The target is a chromo shadow domain-containing protein from the aphid Macrosiphum euphorbiae, and the binder is a nanobody.

Target sequence: MANIATPTTKSFYVFNGFEAGLKPRDIINLKNYNGQNYFLIKWWKTEDPTFVKTEVANARCPLLVCEFYQKHTVFKGATILSKGKRNLT

Starting nanobody: QVQLVQSGGGLVQAGGSLRLSCAASVRLSSIFTIGWYRQAPGKQRELVADIFLGVETNYADSGKGRFTISRDNAKNTVYLQMNRLKPEDTAVYYCHADFVSPDEPDAWGQGTQVTVSS

In silico complex, binder last:
């Protein structure tokens, strides 16, 4: 049975840190693969962020999800627009 | 700028095999997806195979069972083994990578011609 790797291993992979009891620190990216969206989540007490399906993050850390979307919202006059990095293509 | 350098294409008779290589200028651990697309004349570019986060492979139906994608982390290189080639596989094959970092634009290799004669 493999344990969680030591902090010296740097990799980006799908790993539900909530199931390992890790606390989320920040959401730093959003990516899509085959129609499934993933947040890149930075965890307390680890060096390597991991991808988590957006449905899991929405349920387990909704405040961080809200903060991520707020950071990527741009005001234009009286209109709120999403930053282009997540849409338009 | 990340570079993807392709090798391994060429002319082969139907039923033959080719192996394509794609060497990245960065560690494969920084890559969200890497794989191959192909484009025949007059057709849209289509996915052939890719590797998601270095572990999960995906294949288009057209090559499923005949094509195998693999990686060598020490060489920062991904391979597409193409067996039992058919004339319908004739196309330009492009390596493509998308990255984990939000600041890194995706990259395309230069393309390599694969021609399968009957």
């Amino acid at each position: 049975m493999a344990n969680i790797a030591t902090p010296t291993t740097k990799s980006f992979y799908v790993f539900n840190g909530f199931e390992a009891g890790l606390k989320p620190r920040d959401i730093i990216n959003l990516k899509n693969y085959n129609g499934q969206n993933y947040f890149l989540i930075k965890w307390w007490k680890t060096e390597d962020p991991t991808f988590v399906k957006t449905e899991v993050a929405n349920a387990r850390c909704p405040l961080l999800v809200c903060e991520f979307y707020q950071k990527h919202t741009v005001f234009k006059g009286a209109t709120i627009l999403s930053k282009g990095k997540r849409n338009l293509t | 700028q990340v570079q993807l350098v392709q090798s391994g294409g060429g002319l082969v008779q139907a039923g033959g095999s080719l192996r394509l290589s794609c060497a990245a200028s960065v560690r494969l651990s920084s890559i969200f997806t890497i794989g191959w697309y192909r484009q025949a004349p007059g057709k849209q570019r289509e996915l052939v195979a890719d590797i998601f986060l270095g572990v999960e492979t995906n294949y288009a139906d057209s090559g499923k069972g005949r094509f195998t994608i693999s990686r060598d982390n020490a060489k920062n290189t991904v391979y597409l083994q193409m067996n039992r080639l058919k004339p319908e596989d004739t196309a330009v094959y492009y390596c493509h990578a998308d990255f984990v970092s939000p600041d890194e634009p995706d990259a395309w290799g230069q393309g390599t011609q694969v021609t399968v004669s009957s």

Every structure, contact and verdict below is computed from predicted complexes; nothing has been measured at the bench. Residues are numbered sequentially along each chain, not by an antibody scheme.

The first step is valine 55 to aspartate, in CDR2. In the starting design, which serves as the first template, Val55 has no steady contact with the target.

Here is the call for valine 55 to aspartate: predicted binding is up, and the variant becomes the template. Asp55 touches nothing steadily either. Elsewhere, the side chain of the binder's Ser29 gains a hydrogen bond to the backbone of target Lys10, while Leu53 stops packing on Val14. The contacts don't fully explain the gain; perhaps a charged side chain is simply more at home than a greasy one where the target offers no partner.

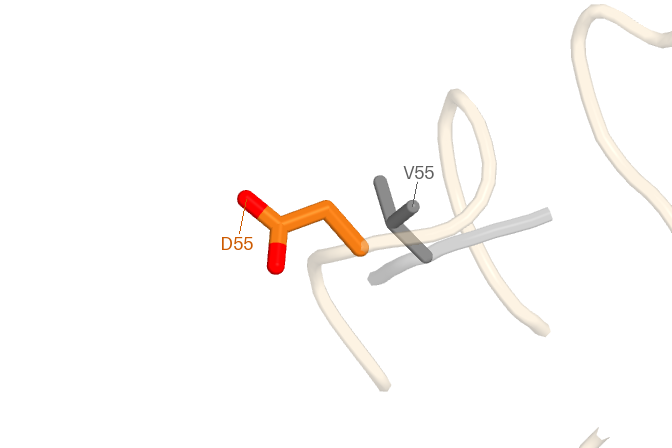
Valine 55 to aspartate, with the old side chain gray and the new one orange; target residues are blue in these close-ups, but none is near enough to be drawn here. These views use one predicted model apiece and draw its polar contacts as dashes; only those that persist from model to model count as bonds in the text.

The next step pairs arginine 27 to lysine, in CDR1, with leucine 53 to tyrosine, in CDR2. Arg27 only grazes target Thr9, whereas Leu53 packs against Phe12, Tyr13 and Phe51.

With both substitutions modelled together, the verdict is strongly detrimental to predicted binding, so the template stays. Lys27 makes no steady contact. Tyr53 keeps Tyr13 and adds a side-chain hydrogen bond to its backbone, but loses Phe12 and Phe51, and the whole pose shifts. A bulky, partly polar ring may suit this greasy patch poorly, though the pair can't show which substitution does the harm.

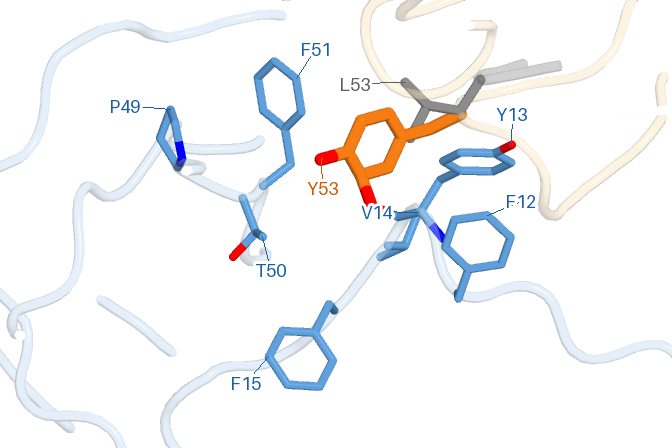
Leucine 53 to tyrosine, with target residues Phe12, Tyr13, Val14, Phe15, Pro49, Thr50 and Phe51.

Now threonine 57 to alanine, also in CDR2. Thr57 makes only slight contact with target Tyr33.

The threonine 57 to alanine variant, modelled in complex with the target, is seemingly a weaker binder, and the template is kept. Ala57 has no steady contact. Ser29 loses its hydrogen bond to Lys10, and Leu53 its packing on Phe12. Alanine is smaller and lacks the hydroxyl, so the cost may come through these neighbors as much as through position 57 itself.

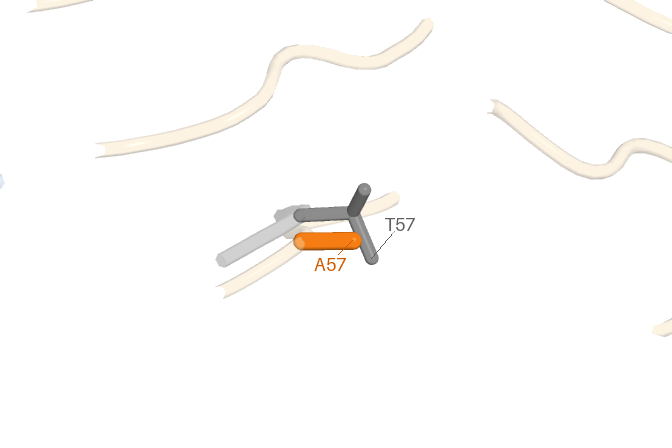
Threonine 57 to alanine, where no target residue is near enough to be drawn.

This step joins arginine 27 to tyrosine, in CDR1, with serine 101 to isoleucine, in CDR3. Arg27 grazes target Thr9; Ser101 grazes Asn29.

Taken together, the two substitutions appear to disfavor binding strongly in the prediction, and the template stands. Tyr27 now packs on target Pro7, and Ile101 still only brushes Asn29. A new contact, then, does not guarantee a better design. The contacts don't account for the drop, and the pair leaves its source open.

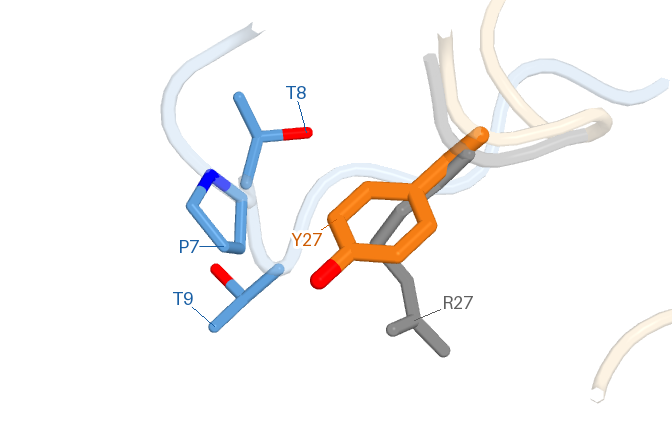
Arginine 27 to tyrosine, with target residues Pro7, Thr8 and Thr9.

The next step is threonine 33 to tryptophan, in CDR1. Thr33 packs on target Tyr33, which happens to share its number.

Here is the call for threonine 33 to tryptophan: predicted binding is sharply down, and the template is unchanged. The model no longer settles on a reliable arrangement, so there are no new contacts to read. Tryptophan is far larger than threonine, and probably too large for the space beside Tyr33.

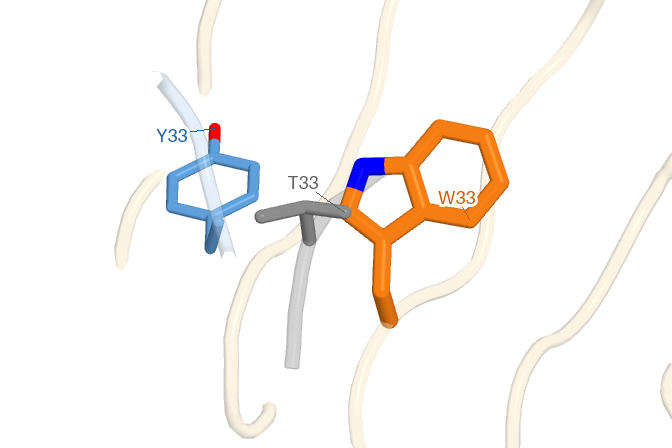
Threonine 33 to tryptophan, with target residue Tyr33.

Back to CDR2 for leucine 53 to isoleucine. Leu53 packs on target Phe12, Tyr13 and Phe51.

Modelled and compared with the template, the leucine 53 to isoleucine variant gets a beneficial verdict, and it becomes the new template. Ile53 keeps Tyr13 and Phe51 but gives up Phe12. The pose shifts: Ser29 trades its Lys10 hydrogen bond for packing on Tyr13, Glu56 packs on Tyr33, and the backbone of Asn58 hydrogen-bonds to Tyr33. Val100 loses Phe12. Isoleucine is as greasy as leucine but differently branched, which may fit this shifted arrangement better.

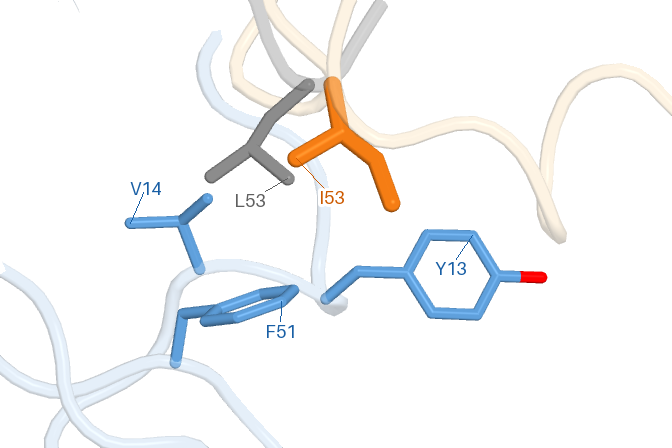
Leucine 53 to isoleucine, with the old binder laid onto the new pose and target residues Tyr13, Val14 and Phe51.

This step combines leucine 28 to glutamate, in CDR1, with phenylalanine 99 to proline, in CDR3. Leu28 has no steady contact. Phe99 reaches target Lys31 through a backbone hydrogen bond, not through its ring.

The double variant, modelled in complex with the target, is seemingly a stronger binder, and it becomes the template. Glu28 both hydrogen-bonds to and packs on Tyr13, while Pro99 keeps the backbone bond to Lys31. A carboxylate can hydrogen-bond with a tyrosine where leucine cannot, so Glu28 may well contribute, but this step doesn't separate the two substitutions.

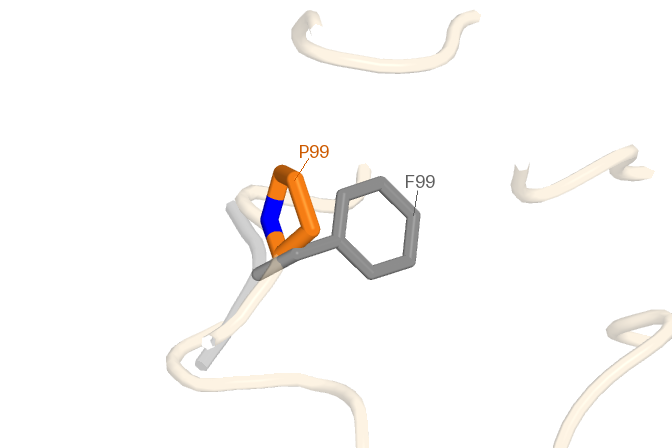
Phenylalanine 99 to proline, where no target residue is near enough to be drawn.

Position 99 is changed again, now proline 99 to leucine. Pro99 offers the target only its backbone hydrogen bond to Lys31.

Taken on its own, proline 99 to leucine appears to be binding-neutral in the prediction, so the template stays. Leu99 makes the same backbone bond. That is what one would expect if the side chain here has little to do with the target.

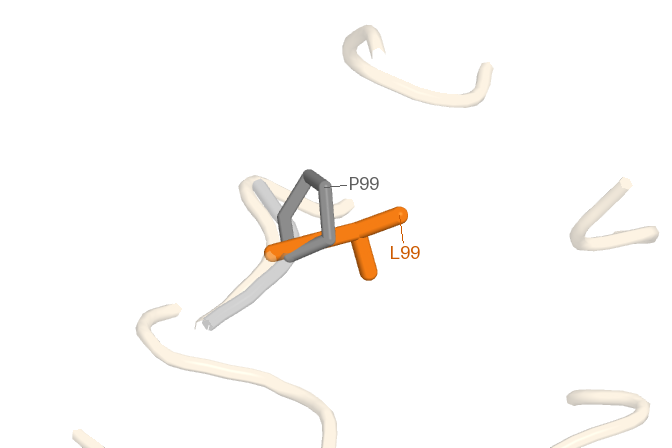
Proline 99 to leucine, where no target residue is near enough to be drawn.

Next comes aspartate 50 to asparagine, in CDR2. Asp50 hydrogen-bonds to target Tyr33 and packs on it.

Here is the call for aspartate 50 to asparagine: predicted binding is down, and the template is kept. Asn50 retains the hydrogen bond but not the packing. The two side chains are nearly the same size, so the lost negative charge probably matters.

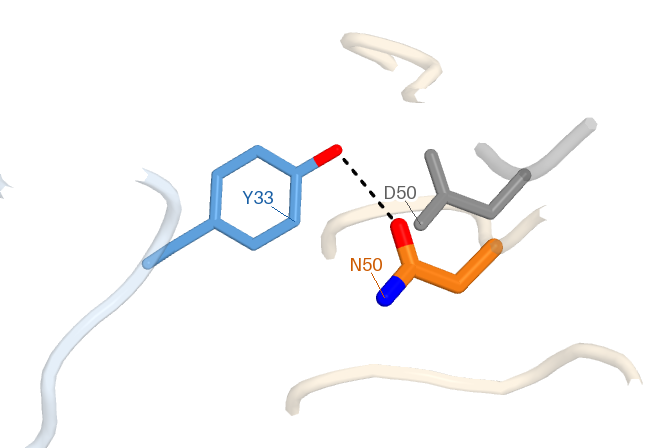
Aspartate 50 to asparagine, with target residue Tyr33.

This step pairs phenylalanine 32 to leucine, in CDR1, with serine 101 to tryptophan, in CDR3. Phe32 packs across target Lys31, Asn32, Tyr33 and Phe51; Ser101 just grazes Asn29.

With the two modelled together, the verdict is strongly detrimental to predicted binding, and the template holds. No dependable pose emerges, so the new contacts can't be read. Leucine lacks the flat aromatic face of phenylalanine and tryptophan is much bulkier than serine; either could be at fault.

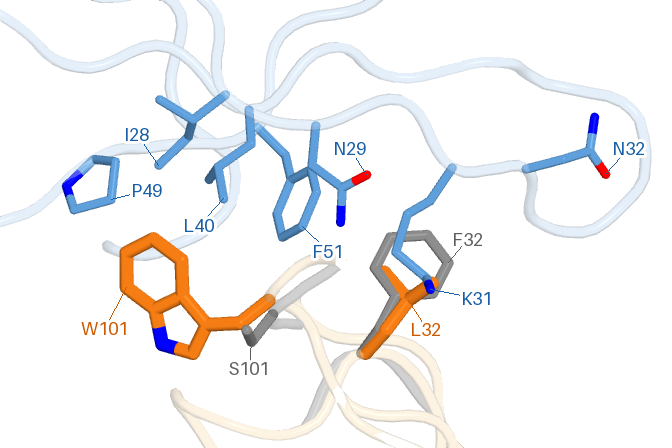
Phenylalanine 32 to leucine and serine 101 to tryptophan, laid onto the earlier design's pose, with target residues Ile28, Asn29, Lys31, Asn32, Leu40, Pro49 and Phe51.

Phe32 changes again, this time phenylalanine 32 to tryptophan, together with aspartate 98 to histidine in CDR3. Phe32 has the four packing partners just described, and Asp98 forms a salt bridge with target Lys31.

This double variant, modelled in complex with the target, is seemingly a much weaker binder, and the template remains. Again the model finds no trustworthy pose. Histidine cannot supply the negative charge that pairs with Lys31, a likely cost, but the larger ring at position 32 may share the blame.

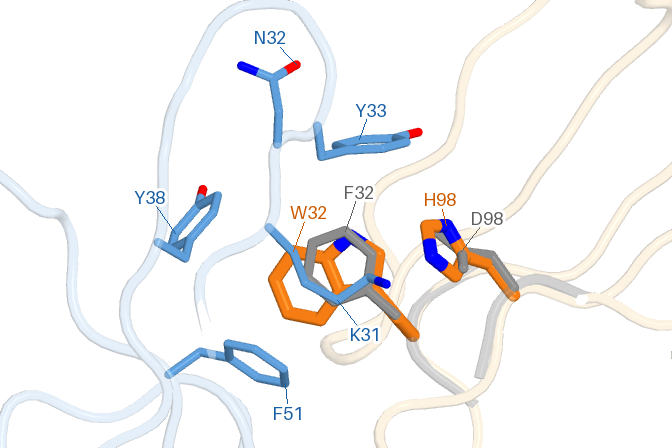
Phenylalanine 32 to tryptophan and aspartate 98 to histidine, laid onto the earlier design's pose, with target residues Lys31, Asn32, Tyr33, Tyr38 and Phe51.

The next step returns glutamate 28 to leucine and changes proline 99 to tyrosine. Glu28 hydrogen-bonds to and packs on target Tyr13; Pro99 has its backbone bond to Lys31.

Taken together, these substitutions appear to disfavor binding strongly in the prediction, leaving the template in place. Leu28 has no steady contact, while Tyr99 keeps the backbone bond. The loss of the polar partner for Tyr13 is a plausible cause, though Tyr99 isn't cleared.

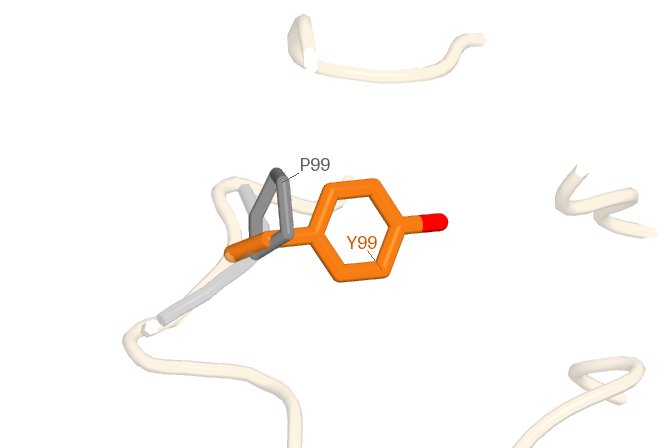
Proline 99 to tyrosine, where no target residue is near enough to be drawn.

Isoleucine 53 to tyrosine comes next, in CDR2. Ile53 packs on target Tyr13 and Phe51, and its backbone hydrogen-bonds to Ser11.

Here is the call for isoleucine 53 to tyrosine: predicted binding is sharply down, and the template stays. Tyr53 merely grazes Ser11, and Glu28 loses both its contacts with Tyr13. The large ring seems a poor replacement for a compact greasy side chain here, this time with no second substitution to cloud the reading.

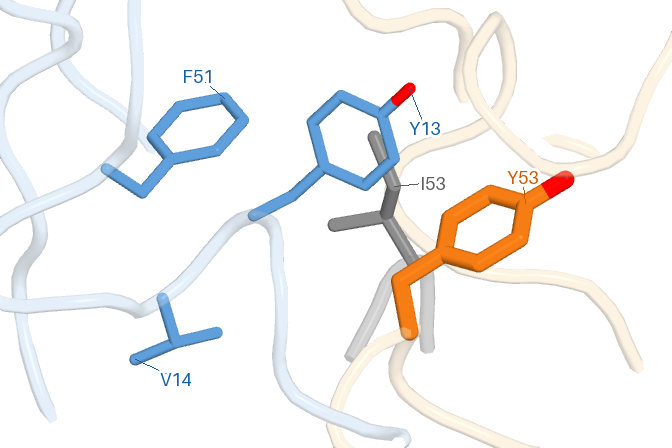
Isoleucine 53 to tyrosine, with target residues Tyr13, Val14 and Phe51.

Now valine 100 to leucine, in CDR3. Val100 packs on target Phe51, and its backbone hydrogen-bonds to Asn29.

Modelled and compared with the template, the valine 100 to leucine variant gets a strongly detrimental verdict for predicted binding, so the template is unchanged. Leu100 lists exactly the same contacts, which therefore don't explain the drop. Leucine's extra bulk may strain a tight fit.

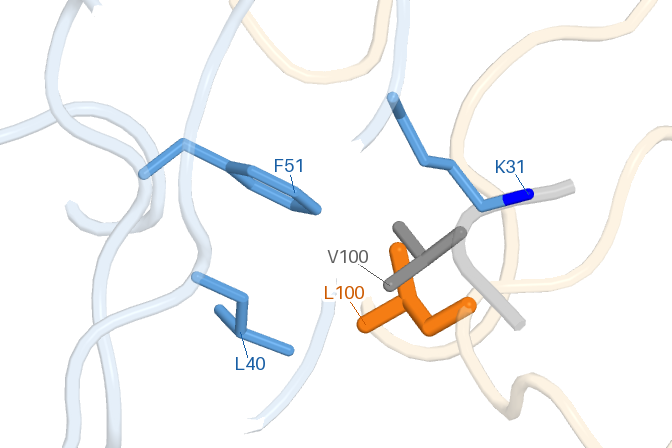
Valine 100 to leucine, with target residues Lys31, Leu40 and Phe51.

Serine 29 to asparagine follows, in CDR1. Ser29 packs on target Tyr13.

The serine 29 to asparagine variant, modelled in complex with the target, is seemingly no different as a binder, and the template is kept. Asn29 packs on Tyr13 too. Both side chains are small and polar, so the exchange is a mild one.

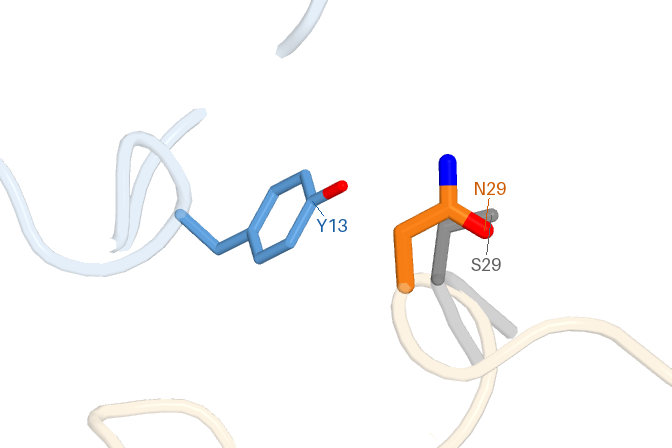
Serine 29 to asparagine, with target residue Tyr13.

This step again takes glutamate 28 to leucine, now with threonine 57 to proline in CDR2. Glu28 has its hydrogen bond and packing on target Tyr13; Thr57 grazes Tyr33.

Taken together, the two appear to disfavor binding strongly in the prediction, and the template stands. Leu28 has no steady contact, and Pro57 grazes Tyr33 much as threonine does. Losing the polar contact with Tyr13 is again a likely factor, but proline may add harm of its own.

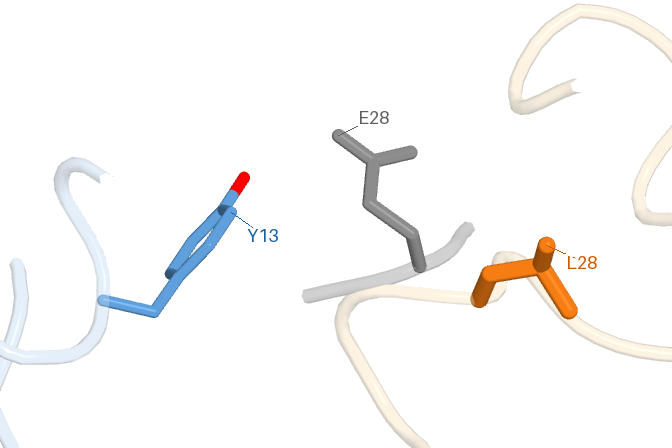
Glutamate 28 to leucine, with target residue Tyr13.

Position 50 returns with aspartate 50 to lysine. Asp50 hydrogen-bonds to and packs on target Tyr33.

Here is the call for aspartate 50 to lysine: predicted binding is sharply down, and the template is unchanged. Lys50 has no steady contact, and Glu28 loses its packing on Tyr13. Lysine is longer and reverses the charge, both probably unwelcome here.

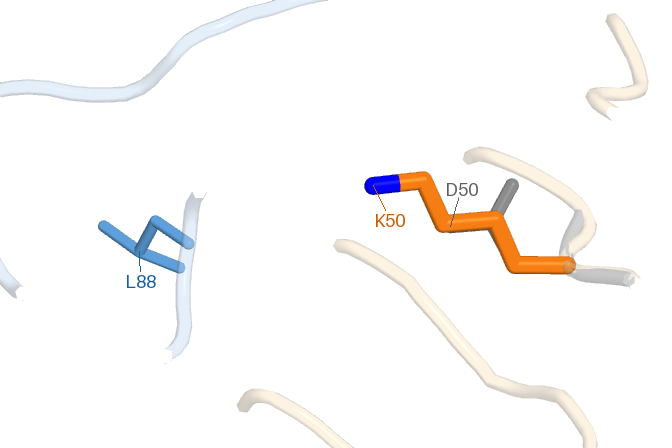
Aspartate 50 to lysine, with the old binder laid onto the new pose and target residue Leu88.

One more substitution at this position is aspartate 50 to leucine, which removes the same hydrogen-bonding and packing partner of target Tyr33.

Modelled and compared with the template, the aspartate 50 to leucine variant gets a strongly detrimental verdict for predicted binding, so the template holds. No reliable pose results. Leucine cannot hydrogen-bond through its side chain, which likely leaves Tyr33 without its polar partner.

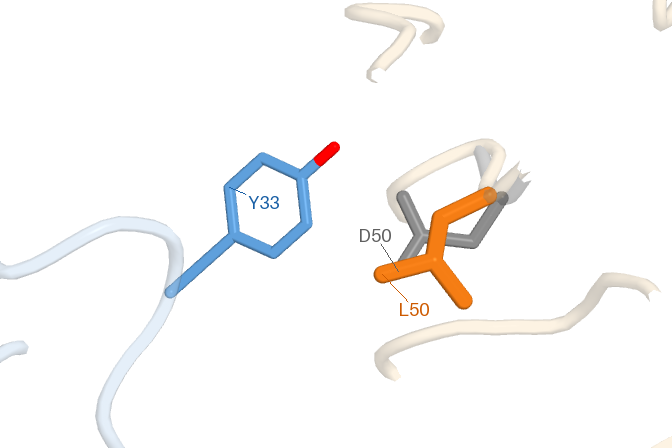
Aspartate 50 to leucine, laid onto the earlier design's pose, with target residue Tyr33.

That was the last step. The best design is the template set by the paired step at positions 28 and 99. It carries glutamate 28, isoleucine 53, aspartate 55 and proline 99, and is predicted to bind far better than the starting nanobody.

Final nanobody: QVQLVQSGGGLVQAGGSLRLSCAASVRESSIFTIGWYRQAPGKQRELVADIFIGDETNYADSGKGRFTISRDNAKNTVYLQMNRLKPEDTAVYYCHADPVSPDEPDAWGQGTQVTVSS

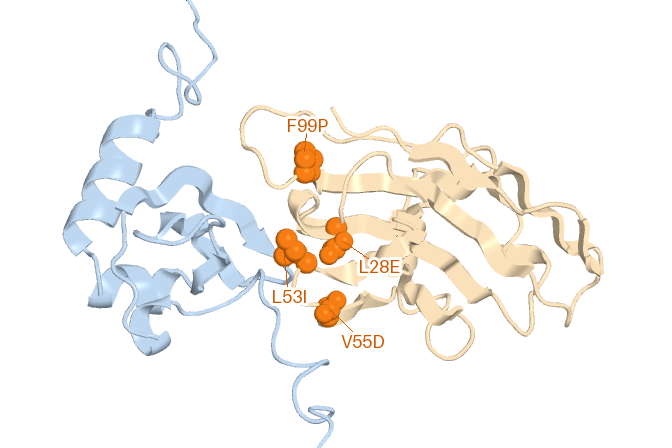
The whole final complex, with the target pale blue, the binder pale orange, and the side chains that differ from the start as orange spheres.

What does this target want from a binder? The predictions favor a greasy center with polar contacts around it. At position 53, facing target Tyr13 and Phe51, they favor a compact aliphatic side chain, isoleucine over leucine, and disfavor tyrosine. At position 100, against Phe51, valine is preferred to leucine. Phe32 spans Lys31, Asn32, Tyr33 and Phe51 and is best left alone, although both of its replacements were tested alongside another change.

Around that center, position 50 calls for aspartate beside Tyr33: asparagine costs something, lysine and leucine much more. Position 33 should stay small, since tryptophan is predicted to be very costly. An acidic residue at position 98 makes sense opposite Lys31, though its one replacement came with a change at Phe32. Glutamate at position 28 looks useful against Tyr13, but it was never tested alone.

Other positions are more forgiving, or less clear. Serine and asparagine are equivalent at 29, as are proline and leucine at 99, where the backbone makes the contact. Threonine is worth keeping at 57, and aspartate at 55 helps without touching the target. Changes at 27 and 101 appeared only in pairs that did badly, so caution is wiser there than a rule. Above all, the predictions warn against adding bulk where the fit is already close, and against counting contacts as proof of a better design.